Designing an antibody Fv against a DUF6504 protein

The target was a DUF6504 domain-containing protein from a Bacillota bacterium. Its binding site spanned several strands, adjoining loops and a short helix, mixing hydrophobic side chains with many basic ones.

Target sequence: MSKRYQEPIELKLSGNRKPEAFVWRGRNYKIKDVIRHWTVNGDWWQKESRRLHAIVTAKRWSEYGQYEIVYEAKRRQWYLYRVYD

Starting Fv: VH: EVQLQESGPSLVKPSQTLSLTCSVTGDFFSYIQLSWIRKFPGNKLEYMGYILFDGSTDYHPSLKSRISITRDTSKNQHYLQLSSVTTEDTATYYCANLSLFYWGEGTLVTVSA VL: DIVLTQSPATLSVTPGDSVSLSCRASQSVGRYLHWYQQKSHESPRLLIKYASTRASGIPSRFSGSGSGTDFTLSINSVETEDFGMYFCQQQYDELVTFGGGTKLEIK

Predicted complex (target, then binder):
């Protein structure tokens, strides 16, 4: 069962030219893989922006989880959308 | 870290097309949304537009008849073309990732006869 | 277009002074307002993101406040390396806009 969210997250960069983690509620989640991603067009009559959804595997401490993060092109910001499992 | 670097000619004649390349080093998250911004003499900054991961674009309304932003993901590059330039297009041009707040070094383009 | 109006246009100070720079938006941008410093011949350097969050590596003498339409960048005890241009930027909407800038210069 998944839980839904609409909470901002911050991507943390490594010295190796890629985001290595996201920060949610003050905790670091180390990104291991991007499982899949897709684009959702906003409704033009509501002037909604295009969003990119990505399901990532990420590790907090010793536990892996699957997280759906969403990028909103309008605000150029990542959000946590769903936690799976 | 993400690295962005602009390249292209520093001098362009009026009525020609200004063409610039931004080389990007990074991964999936580094290419989500890339923007072009320019700084005019007198220190005014103008956002020009962006290209998104899926290739879709959005342009500043004042430029949309003259601007094209494209990309080649196999080369990790994106491109700015601005047609029918005048001396008022003289500026320092930057590519940037405004979600990661990372800017290229900028390149000065002078439009002069 | 969301217009960002920065004031003053020029601020002349002595090192050690504390200063505040203003940015006003023509409509609410929530907290989607960022502050940059730009020195001659350099790219913009992010100081404050989302109105009040200091970017990594930015000295604690820099702070930001405000939301909606009125925003302030504060610099406590200006140092000689702080002289240069300061810009606010909003990304509440897809059309990004910048303020006209404030020049911080030595008196």
């Amino acid at each position: 069962m998944s839980k839904r969210y609409q909470e901002p997250i911050e991507l943390k960069l490594s010295g190796n030219r890629k985001p290595e983690a996201f920060v949610w509620r003050g905790r670091n989640y180390k990104i291991k893989d991007v499982i899949r991603h897709w684009t959702v067009n906003g409704d033009w009559w509501q002037k909604e922006s295009r969003r990119l959804h990505a399901i990532v595997t990420a590790k907090r401490w010793s536990e892996y989880g699957q997280y759906e993060i969403v990028y909103e092109a309008k605000r150029r910001q990542w959000y946590l959308y769903r936690v799976y499992d | 870290e993400v690295q962005l670097q602009e390249s292209g000619p520093s001098l362009v004649k009026p009525s020609q097309t200004l063409s610039l390349t931004c080389s990007v080093t990074g991964d999936f998250f580094s290419y989500i949304q890339l923007s072009w911004i320019r700084k005019f003499p007198g220190n005014k900054l103008e956002y020009m537009g962006y290209i998104l991961f899926d290739g879709s674009t959005d342009y500043h309304p004042s430029l949309k008849s003259r601007i094209s932003i494209t990309r080649d993901t196999s080369k990790n590059q994106h491109y700015l073309q601005l047609s029918s330039v005048t001396t008022e297009d003289t500026a320092t041009y930057y590519c940037a990732n405004l979600s990661l707040f990372y800017w290229g070094e900028g390149t000065l383009v002078t439009v002069s006869a | 277009d969301i217009v960002l109006t920065q004031s003053p246009a020029t601020l002349s100070v002595t090192p050690g002074d504390s200063v505040s720079l203003s940015c006003r938006a023509s409509q609410s941008v929530g907290r989607y307002l960022h502050w940059y410093q730009q020195k001659s011949h350099e790219s913009p350097r992010l100081l404050i993101k989302y109105a009040s969050t200091r970017a990594s590596g930015i000295p604690s003498r820099f702070s930001g406040s405000g939301s909606g339409t009125d925003f302030t960048l504060s610099i406590n005890s200006v140092e000689t390396e702080d002289f240069g241009m300061y810009f606010c930027q909003q990304q509440y909407d897809e059309l990004v806009t910048f303020g006209g800038g404030t020049k911080l210069e030595i008196k």

Antibody residues are marked HC for the heavy chain or LC for the light chain, and numbering is sequential along each chain. All structures were predicted, and every binding outcome was computed from them rather than measured. Each design was made from the best so far, the incumbent, and compared with it.

The first design combined HC D27V and F53T. HC D27 had rested against target K18, and HC F53 against target H37. In this variant, predicted recognition of the target was far poorer. The antibody could not be placed reliably, so neither change could be singled out, and the starting Fv remained the incumbent.

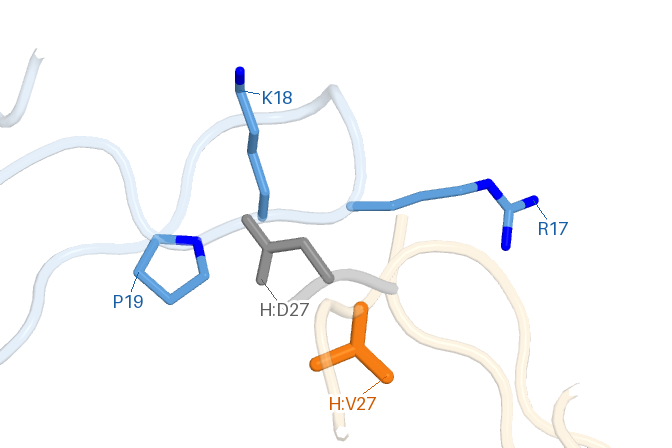
HC D27V is overlaid on the earlier pose near target R17, K18 and P19, with the old side chain gray, the new one orange and target residues blue. Dashes in these pictures mark polar contacts in a single prediction; some don't hold up in repeat predictions, and the text doesn't count them.

HC Y50W enlarged a tyrosine that only grazed target A73 and R76. Introduced into this binder, it was a neutral change for predicted binding and was not kept. The tryptophan packed against both residues, but HC Q33 lost its hydrogen bond and packing with target Y71, which may have cancelled the gain.

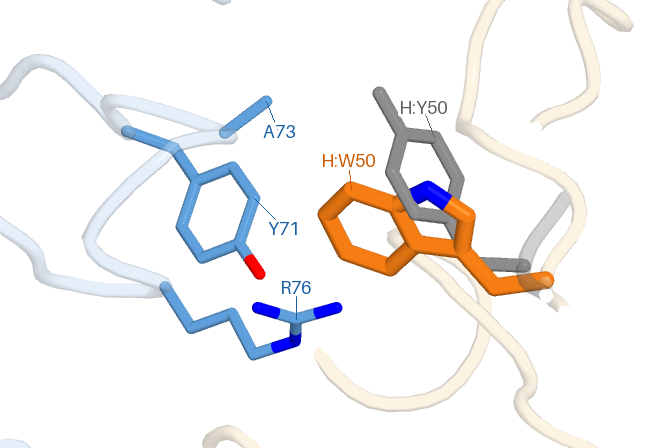
HC Y50W is shown with target Y71, A73 and R76.

HC I32V and L100H came together. The isoleucine had touched target L52, Y71 and W78, and the leucine target L13. The pair seemed to help predicted binding, and this design became the incumbent. Valine kept the same partners, while histidine packed against target L11 and L13 and hydrogen-bonded to W78 and the L11 backbone. A ring able to both pack and satisfy polar groups plausibly suited this spot, although neither change was tested alone.

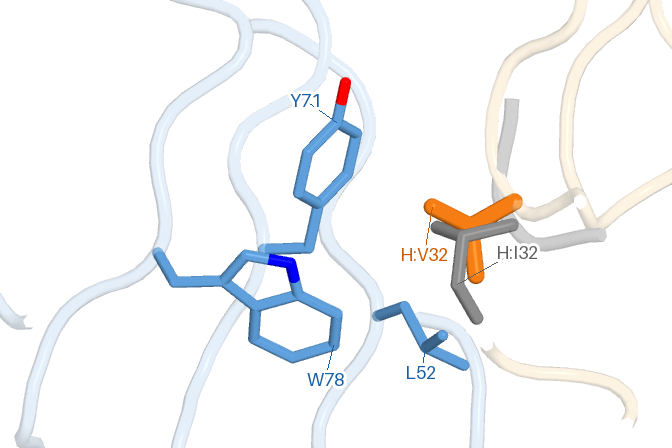
HC I32V is shown with target L52, Y71 and W78.

LC D93W replaced an aspartate that scarcely reached target R76. Bearing this substitution, the binder was predicted to bind far less strongly, and the change was dropped. Tryptophan engaged target R76 no better, and HC H100 lost its hydrogen bond to target W78. The local contacts did not explain so large a decline.

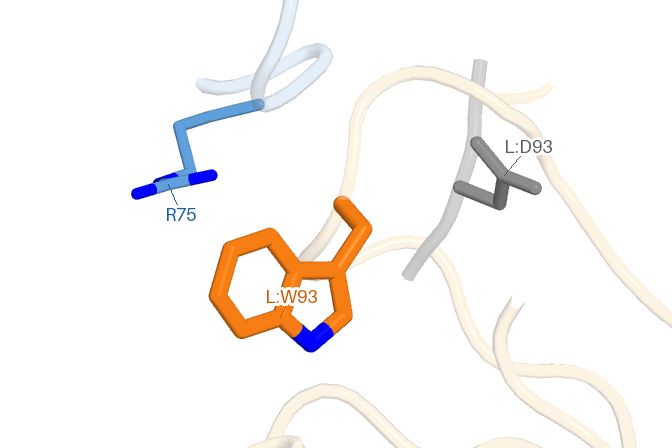
LC D93W is shown with target R75.

The next design paired HC Q33E with the reversion HC H100L. The glutamine had packed against and hydrogen-bonded to target Y71, and the histidine had engaged target L11, L13 and W78. Modelled binding was weaker than that of the incumbent, which stayed. Glutamate still touched target Y71 and leucine touched target L11 and P19, but both positions lost their hydrogen bonds. Either loss could have contributed.

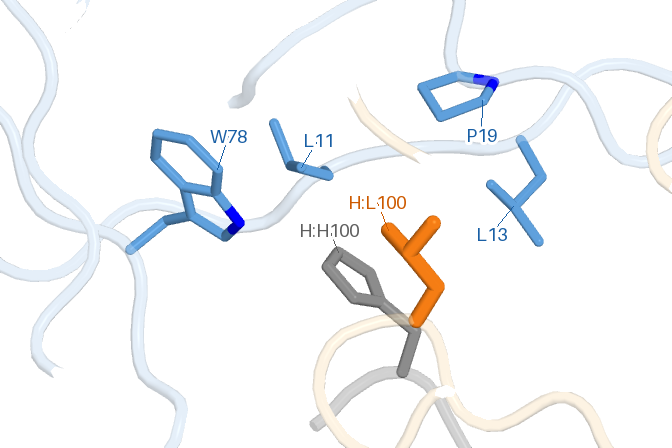
HC H100L is shown with target L11, L13, P19 and W78.

HC D54Y replaced an aspartate that formed a salt bridge with target R50. In this variant, predicted recognition was intact but no better, so the incumbent stood. Tyrosine lay against target H37, W38, T39 and L52, with hydrogen bonds to H37 and the W38 backbone. The new contacts apparently made up for the lost charge pair.

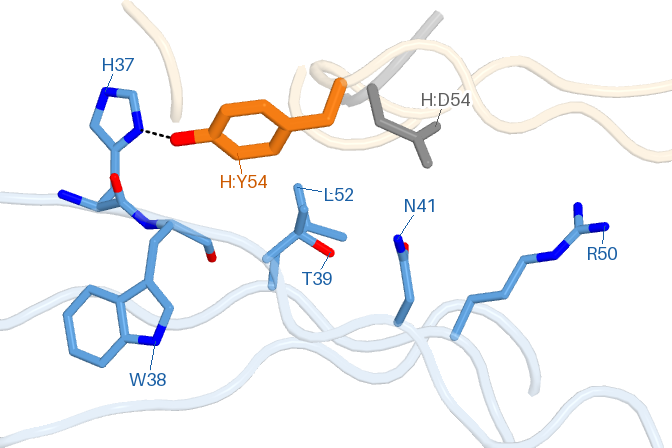
HC D54Y is shown with target H37, W38, T39, N41, R50 and L52.

HC Q33N shortened the amide side chain that touched and hydrogen-bonded to target Y71. This was a large setback for predicted binding and was discarded. Asparagine kept both interactions, so the contacts offered no clear explanation, although HC V2 and F29 lost touch with target L13 and H37, respectively.

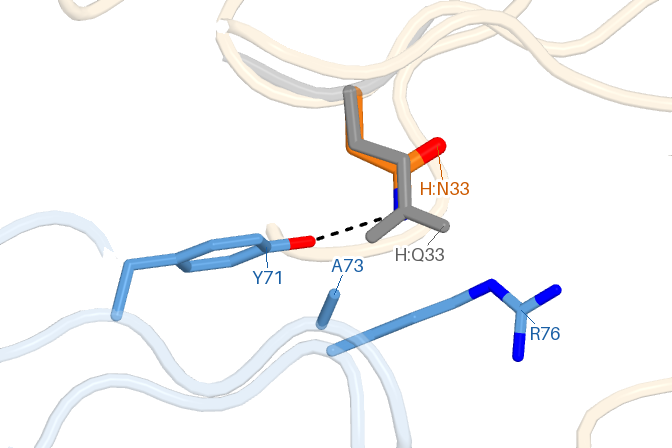
HC Q33N is shown with target Y71, A73 and R76.

HC F29I replaced a ring nestled among target P19, V34, H37, A54 and W78. It seemed to hurt predicted binding badly and was not kept. No dependable model of the complex emerged. A smaller, branched side chain probably could not fill this largely hydrophobic patch as the flat ring had.

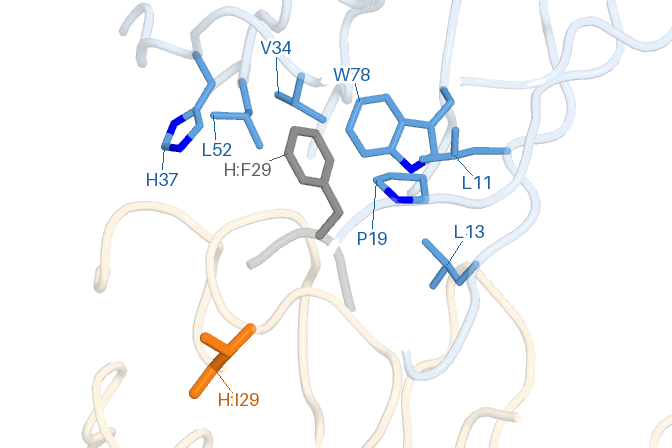
HC F29I is overlaid on the earlier pose near target L11, L13, P19, V34, H37, L52 and W78.

HC Y50W was then made in the incumbent carrying HC V32 and H100, where the tyrosine only brushed target R76. With this substitution, the binder was predicted to bind more strongly, and it became the incumbent. The broader ring again covered target A73 and R76, and LC Q91 also gained contact with that arginine. This time no contacts were lost elsewhere, which may be why a previously neutral change helped.

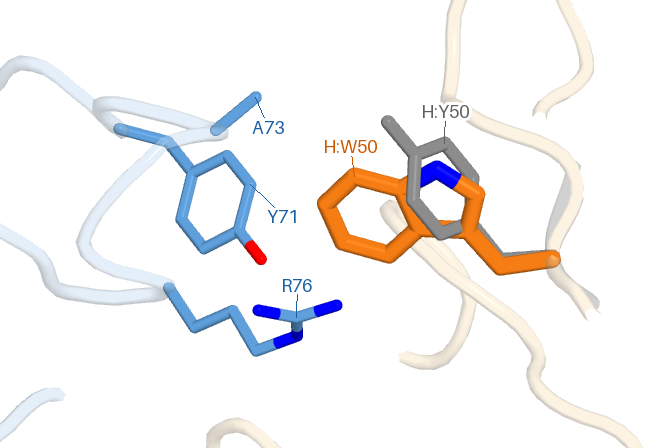
HC Y50W is shown with target Y71, A73 and R76.

LC E94S altered a residue whose backbone hydrogen-bonded to target R76. Computed binding was on par with that of the incumbent, and the change was not adopted. Serine preserved the bond, as one would expect of an interaction made by the main chain.

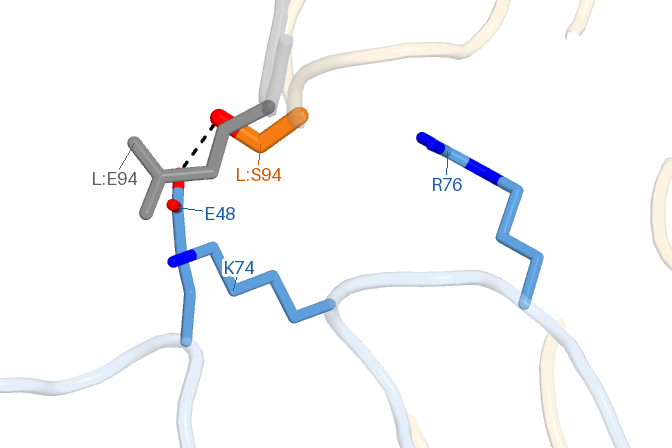
LC E94S is shown with target E48, K74 and R76.

HC D27K and S99E changed two charges at once. The aspartate had lain along target N16, R17 and K18, and the serine had hydrogen-bonded to target Y71 and the R76 backbone. Predicted recognition was far poorer in this variant, and both changes were dropped. Lysine found no stable partner, perhaps repelled by the basic loop. Glutamate gained a hydrogen bond to target W78 but lost those of the serine, while HC H100 lost its own bond to that tryptophan. Either change could have been responsible.

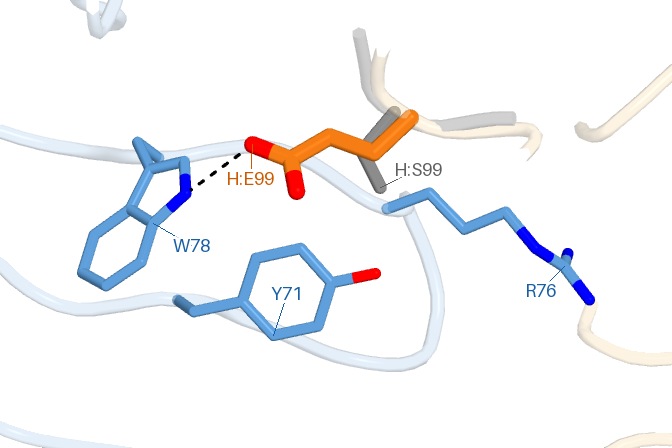
HC S99E is shown with target Y71, R76 and W78.

HC Q33E was next combined with LC E94S. By now HC Q33 only skimmed target Y71 and R76, while LC E94 held that arginine through its own backbone. Together they were an improvement for predicted binding and were carried forward. HC E33 formed a salt bridge with target R76, and LC S94 kept the backbone bond. Since LC E94S alone had been neutral in the same incumbent, the bridge was the likely cause. It had not appeared in the earlier HC Q33E design, which carried HC Y50 and L100, so the surroundings probably mattered.

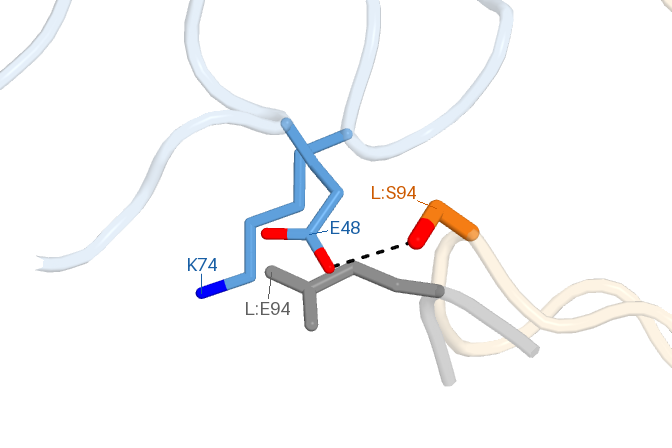
LC E94S is shown with target E48 and K74.

HC F29T and D58Y followed. The phenylalanine had contacted target L11, P19, V34, L52, A54 and W78, whereas the aspartate had no lasting partner on the target. The pair seemed to hurt predicted binding and was set aside. Threonine reached only target L11, P19 and W78, and tyrosine made no consistent contact. An underfilled patch would agree with the HC F29I result, though these changes were not separated.

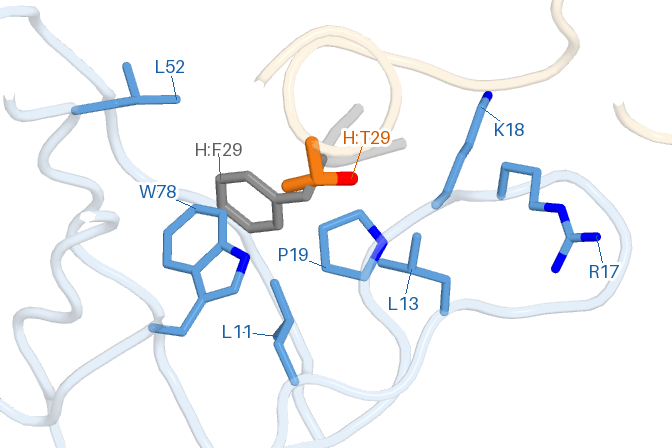
HC F29T is shown with target L11, L13, R17, K18, P19, L52 and W78.

HC V32F and L98Y introduced two aromatic rings. The valine had sat against target Y71 and W78, and the leucine had hardly met target R76. Bearing both, the binder was predicted to bind far less strongly, and the incumbent stayed. No reliable binding arrangement was found. Crowding was a plausible cause, but could not be assigned to either ring.

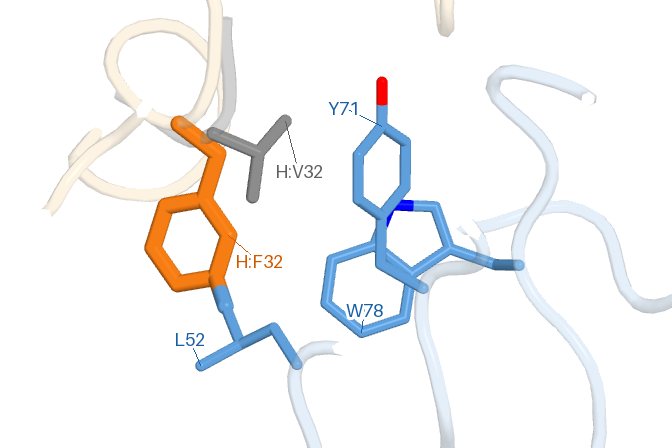
HC V32F is shown with target L52, Y71 and W78.

LC S94W enlarged the serine whose backbone bonded to target R76. Predicted binding was on par with that of the incumbent, which was retained. The backbone bond survived again, suggesting that the side chain mattered little, and target R50 swapped its salt bridge from HC D54 to HC D58.

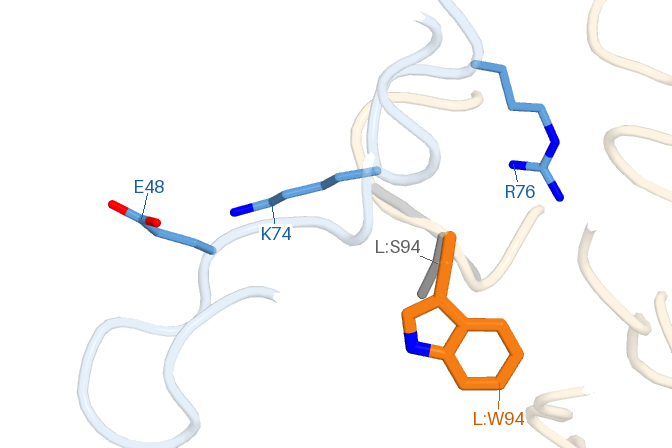
LC S94W is shown with target E48, K74 and R76.

The best design overall carried HC I32V, Q33E, Y50W and L100H with LC E94S. Its interface was modelled with confidence, and its predicted binding was far better than that of the starting Fv.

Final Fv: VH: EVQLQESGPSLVKPSQTLSLTCSVTGDFFSYVELSWIRKFPGNKLEYMGWILFDGSTDYHPSLKSRISITRDTSKNQHYLQLSSVTTEDTATYYCANLSHFYWGEGTLVTVSA VL: DIVLTQSPATLSVTPGDSVSLSCRASQSVGRYLHWYQQKSHESPRLLIKYASTRASGIPSRFSGSGSGTDFTLSINSVETEDFGMYFCQQQYDSLVTFGGGTKLEIK

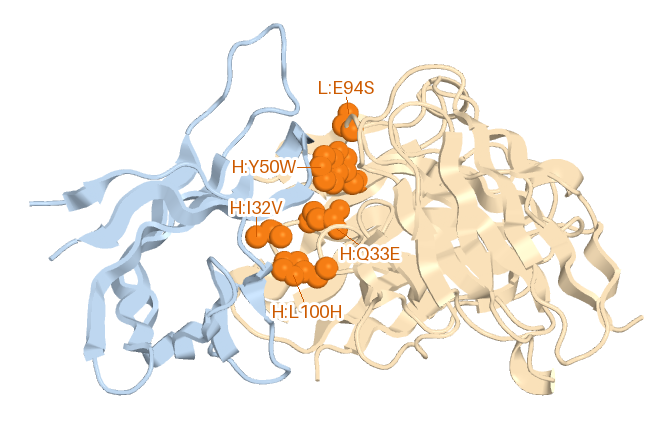
The final complex is shown with the target pale blue, the binder pale orange and side chains that differ from the start as orange spheres.

Taken together, the predictions favored an interface carried mainly by the heavy chain. Phenylalanine suited HC 29, in the hydrophobic patch around target P19, V34 and W78. A compact valine at HC 32 did well in combination with a hydrogen-bonding histidine at HC 100. Around target R76, the favored arrangement was tryptophan at HC 50 for packing, glutamate at HC 33 for a salt bridge, and a backbone bond from LC 94, where glutamate, serine and tryptophan were all tolerated. HC 54 accepted either an aspartate facing target R50 or a tyrosine packing nearby.

The predictions disfavored isoleucine at HC 29, asparagine at HC 33 and tryptophan at LC 93. On the less certain evidence of paired changes, they also favored keeping HC D27 beside the basic loop, the aromatic HC F53 and the small, polar HC S99, and avoiding bulky rings at HC 32 and 98.